The binder covers a surface made of two helical stretches and a strand near the N-terminus of its target, a type II toxin-antitoxin system RelE/ParE family toxin from Roseimicrobium.

Target sequence: MPRILRTLASKQDYNDIYSYIAADSPNHAANLLRKLDARLKVLSENNLMGRRRPELAENLRSYPEGNYVIFYQPIEDGIILIRVLHSARDITTDYFNESDTP

Starting minibinder, 76 residues: DSLGGYLDEKALKKVIKEVYEEFKAKGLTDDVDAFVEAVFERVYELYPEVFEGVYAFTNFLTVFYKSKFLLKKYKQ

Co-folded model of the target and the binder:
């Protein structure tokens, strides 16, 4: 089974997404995160599928899912989830601090 | 492919209600942290598989936030 590793920042992103949506719709929050999880499973099995993003960080790839963009690094047998950010954000290098590795 | 970790909404609500009634009987419903811990322990006892696999972290968040939400709702 390919691995899905998660940084502390990406766990906080999940927490922020859930808490923001669940204030109005807890079932929608759970469903959104499950869609993100399903996409992570596909990416872990096809870890070169996302767009390369060298302008943001070394070895970084991205893949859109709904209103969010998944940022990950491929590894030998899976992925490391780096961030999950809303597509409307001004995404800069500040979101990708190399000291926050799993 | 592991299907471990889909946490059924009705099952979780039942667990939270049961823990709430226990805490209410002891006069402990103001201790939110203890309540959330008790729900996690009960879910782990009944459905340990939900904290493994792809959905584990999402299930963790679901238990955490639903416990707090329903505790507030039941106290009203």
């Amino acid at each position: 089974m390919p691995r899905i590793l998660r940084t502390l920042a990406s766990k906080q992103d999940y927490n922020d997404i859930y808490s923001y949506i669940a204030a109005d719709s807890p079932n929608h929050a759970a469903n959104l995160l499950r869609k993100l999880d399903a996409r992570l499973k596909v990416l872990s099995e096809n870890n070169l599928m996302g767009r390369r993003r060298p302008e943001l960080a070394e070895n970084l790839r991205s893949y859109p899912e709904g209103n969010y963009v998944i940022f990950y690094q491929p590894i030998e047998d899976g992925i490391i989830l780096i961030r999950v950010l809303h597509s409307a954000r001004d995404i800069t290098t500040d979101y990708f601090n190399e000291s926050d590795t799993p | 492919d592991s299907l471990g970790g889909y946490l059924d909404e009705k099952a979780l609500k039942k667990v939270i209600k049961e823990v709430y009634e226990e805490f209410k009987a002891k006069g402990l419903t103001d201790d939110v942290d203890a309540f959330v811990e008790a729900v996690f322990e009960r879910v782990y006892e009944l459905y340990p598989e939900v904290f493994e696999g792809v959905y584990a972290f999402t299930n963790f968040l679901t238990v955490f936030y639903k416990s707090k939400f329903l505790l507030k709702k039941y106290k009203q």

At the outset, the binder's third helix lays Tyr55, Phe57, Thr58, Leu61 and Tyr65 against the target's helices. Val54, in the preceding loop, reaches the target's strand, while Tyr6 and Leu7 in the N-terminal loop meet target Arg34. All structures and outcomes here are computed predictions, not measurements. Each variant is made from the parent sequence, meaning the best design so far.

The first variant is D1E+V54I. Binder Asp1 has no stable contact, while Val54 rests on target Ile4 and Asp37 and makes a backbone hydrogen bond to Arg6. Predicted affinity stays about the same, and the parent sequence is kept. Glu1 is also free of the target, and Ile54 holds Ile4 and Arg6 while trading Asp37 for Lys41. Binder Tyr6 gains a hydrogen bond to the backbone of target Arg34, but these changes bring no evident net benefit.

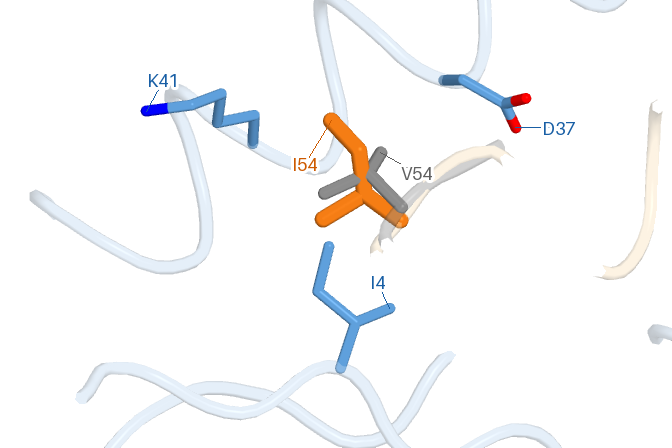
V54I beside target Ile4, Asp37 and Lys41, with the old side chain gray, the new one orange and target residues blue. These views use one predicted model apiece and draw its polar contacts as dashes; some don't hold up in repeat predictions, and the text doesn't count them.

Y55D+F57Q replaces two rings on the third helix: Tyr55, lying against target Arg34 and Asp37, and Phe57, against Lys11 and Tyr14. When it is applied, binding is expected to weaken sharply, so both swaps are dropped. The binder can no longer be placed reliably. Lost aromatic packing and a negative charge near target Asp37 are both plausible causes.

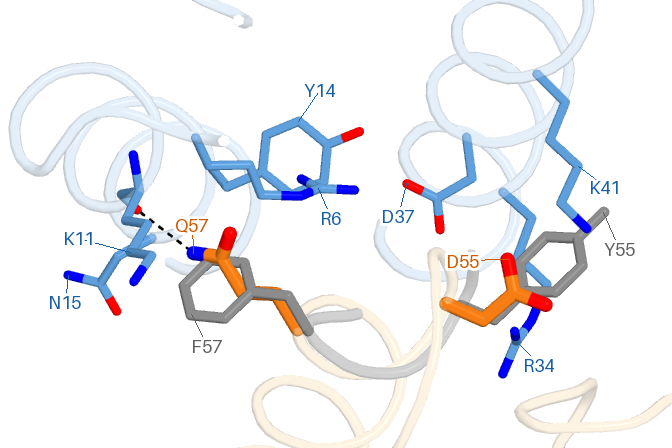
Y55D+F57Q with target residues including Lys11, Tyr14, Arg34 and Asp37.

Y55S alone removes the ring that lies on target Arg34 and Asp37. Think of it as a predicted upgrade to binding, and as the new parent sequence. Ser55 hydrogen-bonds to target Asp37, suggesting that a small, uncharged residue suits this carboxylate better than a bulky ring does.

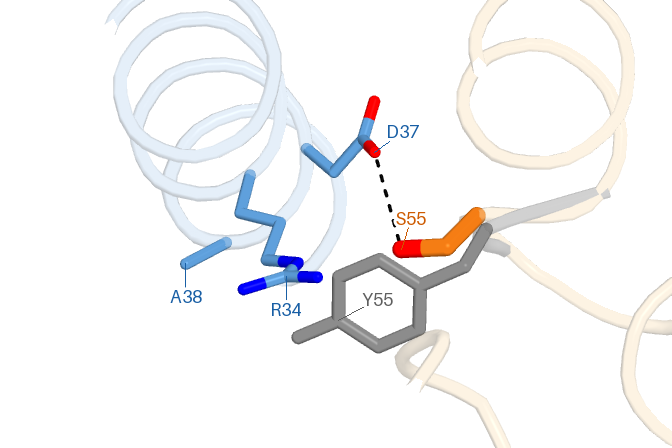
Y55S beside target Arg34, Asp37 and Ala38.

Next is D1E+E9D+S55G+K66N. Binder Asp1 is unengaged, Glu9 in the first helix leans on target Asn27, Ser55 bonds to Asp37, and Lys66 in the third helix grazes Asn27. This variant is predicted to leave the binder better able to bind, and all four swaps carry forward. Asp9 forms a salt bridge with target Arg34, and Asn66 a hydrogen bond with target Tyr18, while Glu1 stays free. Gly55 only brushes target Asp37, which binder Tyr6 now contacts and hydrogen-bonds. The new polar links probably help, though no swap can be credited alone.

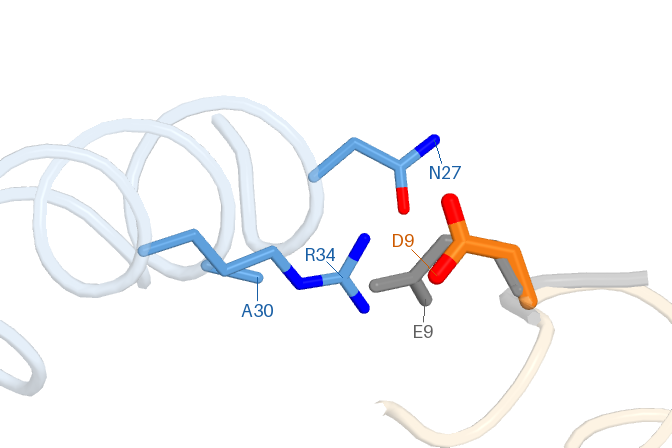
E9D beside target Asn27, Ala30 and Arg34.

F57L+L61M changes Phe57, which sits on target Lys11 and Tyr14, and Leu61, a turn away on Tyr14, Asn15 and Tyr18. Predicted affinity goes down, and the parent sequence stands. Leu57 keeps its partners and adds target Arg6, while Met61 exchanges Tyr14 for Leu33. A flat ring and a branched leucine may fit around target Tyr14 more snugly than their replacements.

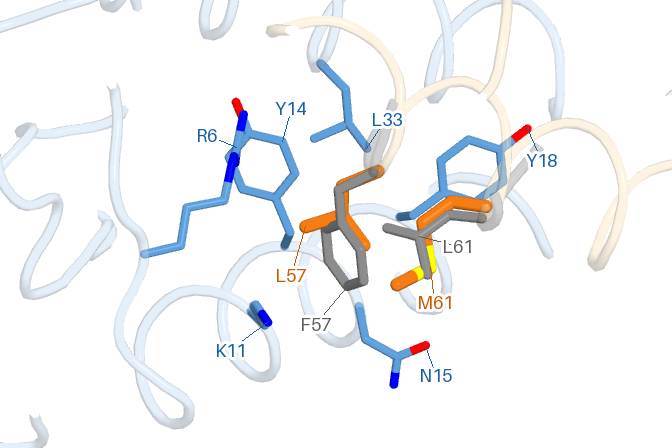
F57L+L61M with target Arg6, Lys11, Tyr14, Asn15, Tyr18 and Leu33.

Y6N+Y65T shortens two binder tyrosines. Tyr6 lies across target Arg34 and Asp37 and hydrogen-bonds to the latter; Tyr65 bonds to target Asn15 and covers Tyr18 and Ser19. With these swaps, the modelled hold on the target weakens greatly, and neither is kept. No dependable arrangement of the complex emerges. Short polar side chains probably cannot supply both a tyrosine's broad face and its distant hydroxyl.

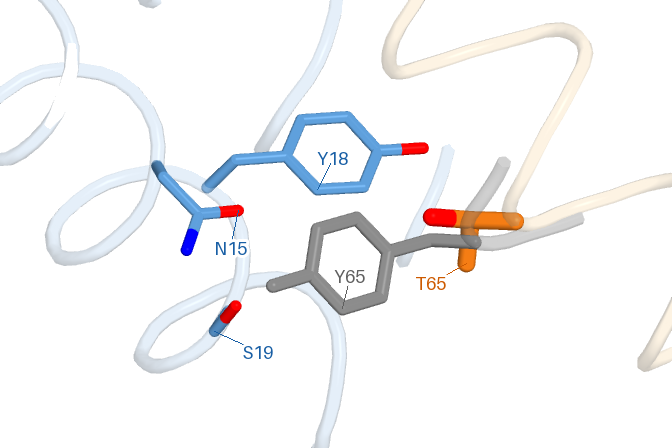
Y65T beside target Asn15, Tyr18 and Ser19.

Y6L+V54L puts leucine at two loop positions, replacing Tyr6 on target Arg34 and Asp37, and Val54 on Ile4, Arg6 and Asp37. It counts as a predicted downgrade to binding and is set aside. Leu6 has no lasting contact, although Leu54 adds target Lys41 to valine's partners and binder Thr62 now meets target Tyr18. Losing the tyrosine's packing and hydrogen bond seems the likelier cost.

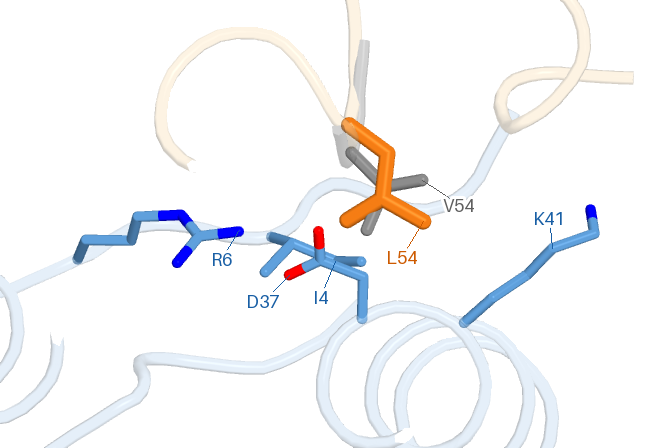
V54L beside target Ile4, Arg6, Asp37 and Lys41.

Y6E+T58Y alters both binder residues that hydrogen-bond to target Asp37. Tyr6 also covers target Arg34, and Thr58 nestles against Leu33. The variant is expected to leave the binder far less able to bind, so the parent sequence remains. Its position on the target is unresolved. Glu6 could repel target Asp37, and a tyrosine may be too large for the threonine's space.

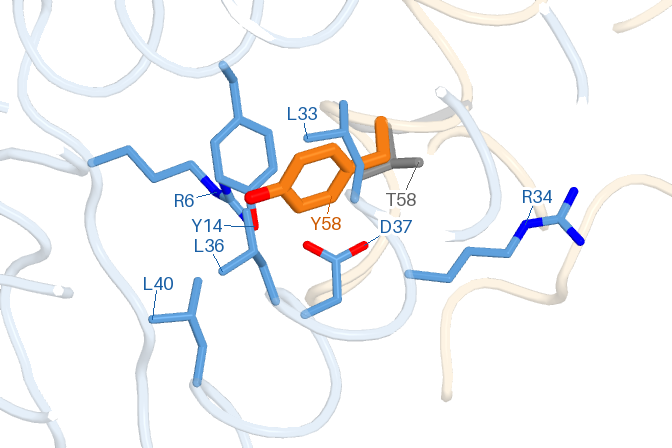
T58Y laid onto the parent sequence's pose, with target residues including Tyr14, Leu33 and Asp37.

V54I+F69R changes Val54, still on target Ile4, Arg6 and Asp37, and Phe69, a third-helix residue with no consistent target partner. Predicted affinity goes up, making this the parent sequence. Ile54 retains valine's contacts and extends to target Leu40 and Lys41, while Arg69 settles against target Pro26. The earlier neutral result with V54I hints that Arg69 matters, but the background differs and isoleucine packs more widely here, so either may contribute.

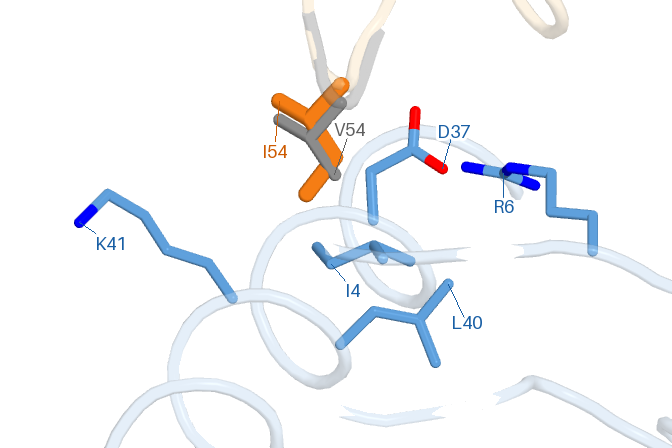
V54I with target Ile4, Arg6, Asp37, Leu40 and Lys41.

L7I+E37D involves binder Leu7, whose backbone hydrogen-bonds to target Arg34, and binder Glu37, a second-helix residue outside the interface. When it is applied, binding is predicted to strengthen, and both swaps are adopted. Ile7 keeps the backbone bond, the binder's own Asp37 remains unengaged, and binder Asp9 loses its salt bridge to target Arg34. These contacts do not explain the gain.

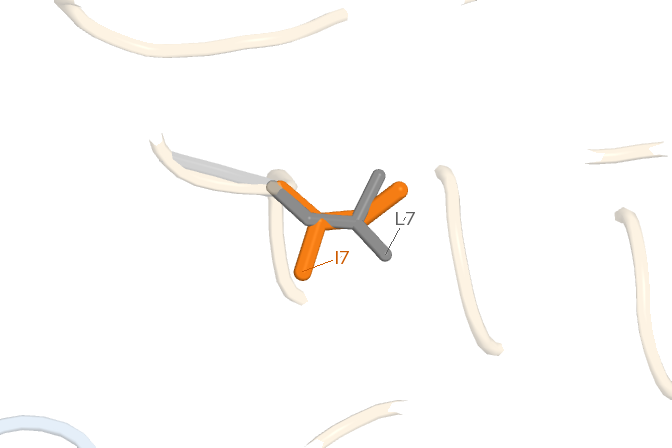
L7I, with no target residue near enough to be drawn.

Y6H+D9F+L61F+R69I spans the interface. Binder Tyr6 engages target Arg34 and Asp37, Asp9 skims Asn27, Leu61 lies among Tyr14, Asn15 and Tyr18, and Arg69 meets Pro26. Think of this set as a large downgrade to predicted binding; none of it carries forward. The complex is too uncertain to read contacts from. Crowding at position 61 and shorter reach at position 6 are among the possible causes.

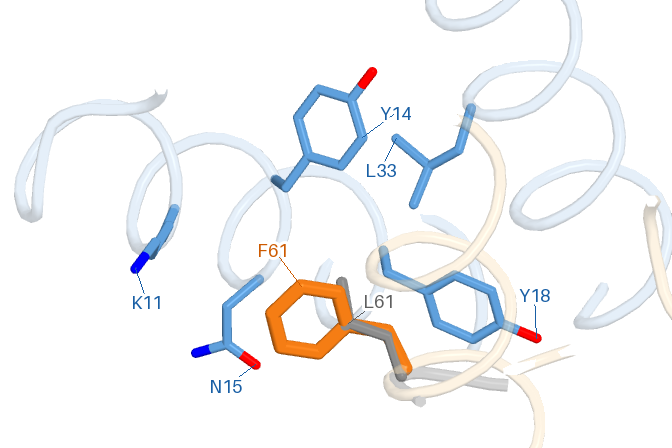
L61F with target Lys11, Tyr14, Asn15, Tyr18 and Leu33.

F57I+R69P replaces the binder's ring on target Lys11 and Tyr14 and its arginine on Pro26. As modelled, the variant leaves the binder much less able to bind, and it is discarded. Ile57 touches target Arg6, Lys11 and Tyr14, while Pro69 loses hold of the target. Proline lacks a backbone amide hydrogen and may disrupt the third helix, and an aliphatic residue may again substitute poorly for Phe57.

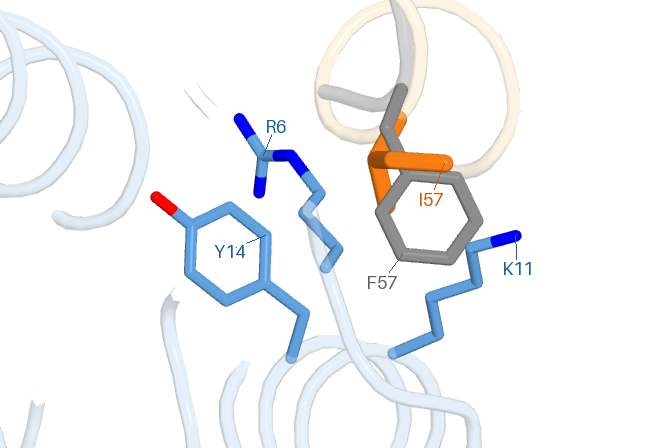
F57I beside target Arg6, Lys11 and Tyr14.

I54T+Y65I changes Ile54, packed against target Ile4, Asp37, Leu40 and Lys41, and Tyr65, which spans Asn15, Tyr18 and Ser19. Predicted affinity falls steeply, leaving the parent sequence in place. Thr54 keeps the backbone bond to target Arg6 but loses Leu40 and Lys41. Ile65 reaches only target Tyr18, with no bond to Asn15, and binder Leu61 slips off Tyr18. Binder Phe57 picks up target Arg6, apparently too little to offset thinner packing at two sites.

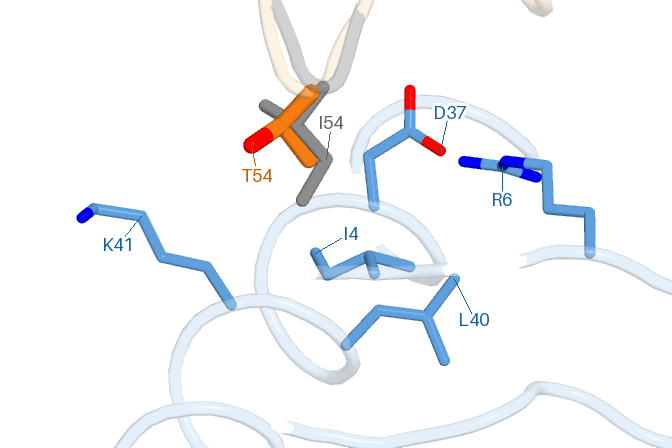
I54T with target Ile4, Arg6, Asp37, Leu40 and Lys41.

In Y6G+T58S+L61Q+Y65A, the outgoing residues are Tyr6 on target Arg34 and Asp37, Thr58 on Leu33 and Asp37, and Leu61 and Tyr65 around Asn15 and Tyr18. With all four swaps applied, binding is expected to weaken severely, and the variant is dropped. No trustworthy placement is found, probably because so much nonpolar surface disappears at once.

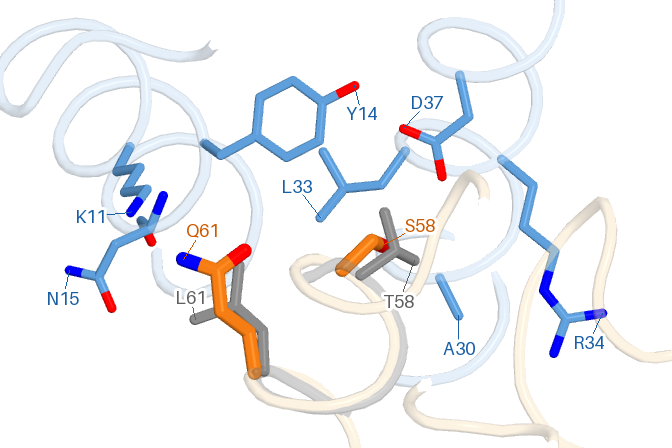
T58S+L61Q laid onto the parent sequence's pose, with target residues including Tyr14, Asn15, Leu33 and Asp37.

I7Q+I54R exchanges two loop isoleucines: Ile7, bonded through its backbone to target Arg34, and Ile54, seated among Ile4, Asp37, Leu40 and Lys41. The pair amounts to a major predicted downgrade to binding and is not retained. The binder's placement is again uncertain. Arg54 would bring a long, charged side chain to a partly hydrophobic patch flanked by target Arg6 and Lys41, although Gln7 may share the blame.

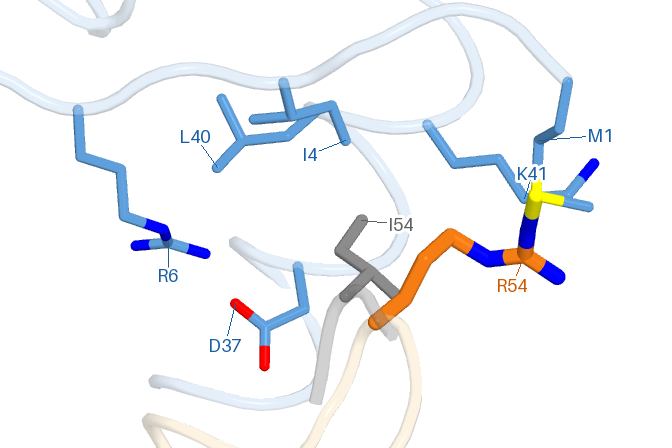
I54R with target residues including Ile4, Arg6, Leu40 and Lys41.

G5K+G55S gives side chains to binder Gly5, a loop residue with no regular target contact, and Gly55, which lightly touches target Asp37. The variant is predicted to leave the binder better able to bind and becomes the parent sequence. Lys5 stays free and Ser55 only grazes Asp37, so the new contacts lie elsewhere. Binder Glu1 hydrogen-bonds to the backbones of target Pro2 and Ile4, and binder Leu3 rests on target Asp37. Replacing flexible glycines may steady the N-terminal loop and the start of the third helix.

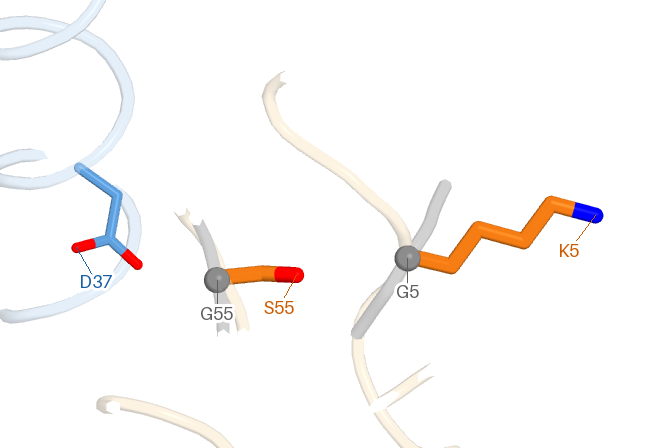
G5K+G55S with target Asp37.

This last parent sequence is the best design overall, with a confidently modelled interface and far better predicted binding than the start. It carries D1E+G5K+L7I+E9D+E37D+V54I+Y55S+K66N+F69R.

Final sequence: ESLGKYIDDKALKKVIKEVYEEFKAKGLTDDVDAFVDAVFERVYELYPEVFEGISAFTNFLTVFYNSKRLLKKYKQ

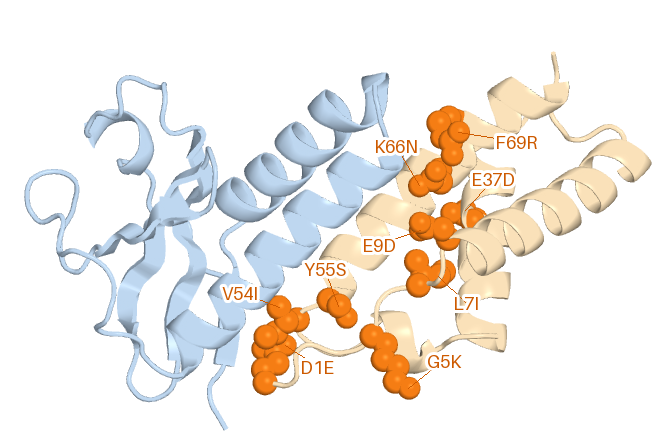
The whole final complex, with the target pale blue, the binder pale orange and side chains that differ from the start as orange spheres.

Against this target, the predictions favor a binder helix with an aromatic Phe57 on target Lys11 and Tyr14, a compact Thr58 at Leu33 and Asp37, and a hydrophobic Leu61 among Tyr14, Asn15 and Tyr18. They also favor tyrosines at binder positions 6 and 65, which combine ring packing with hydrogen bonds to target Asp37 and Asn15, respectively. Position 54 suits isoleucine or valine, lying on target Ile4 with its backbone bonded to Arg6. Position 55 does best small and uncharged, the only preference isolated by a single swap.

Around that core, the favored design sets binder Glu1 along the target's N-terminal backbone, Leu3 on Asp37, Asn66 on Tyr18 and Arg69 on Pro26, with Asp9 once more salt-bridged to Arg34. Judging from combined swaps, the predictions argue against replacing the binder's rings at 6, 57 and 65, and against polar or charged residues at 54, an acid at 55, bulk at 58, departures from leucine at 61, and proline within the third helix.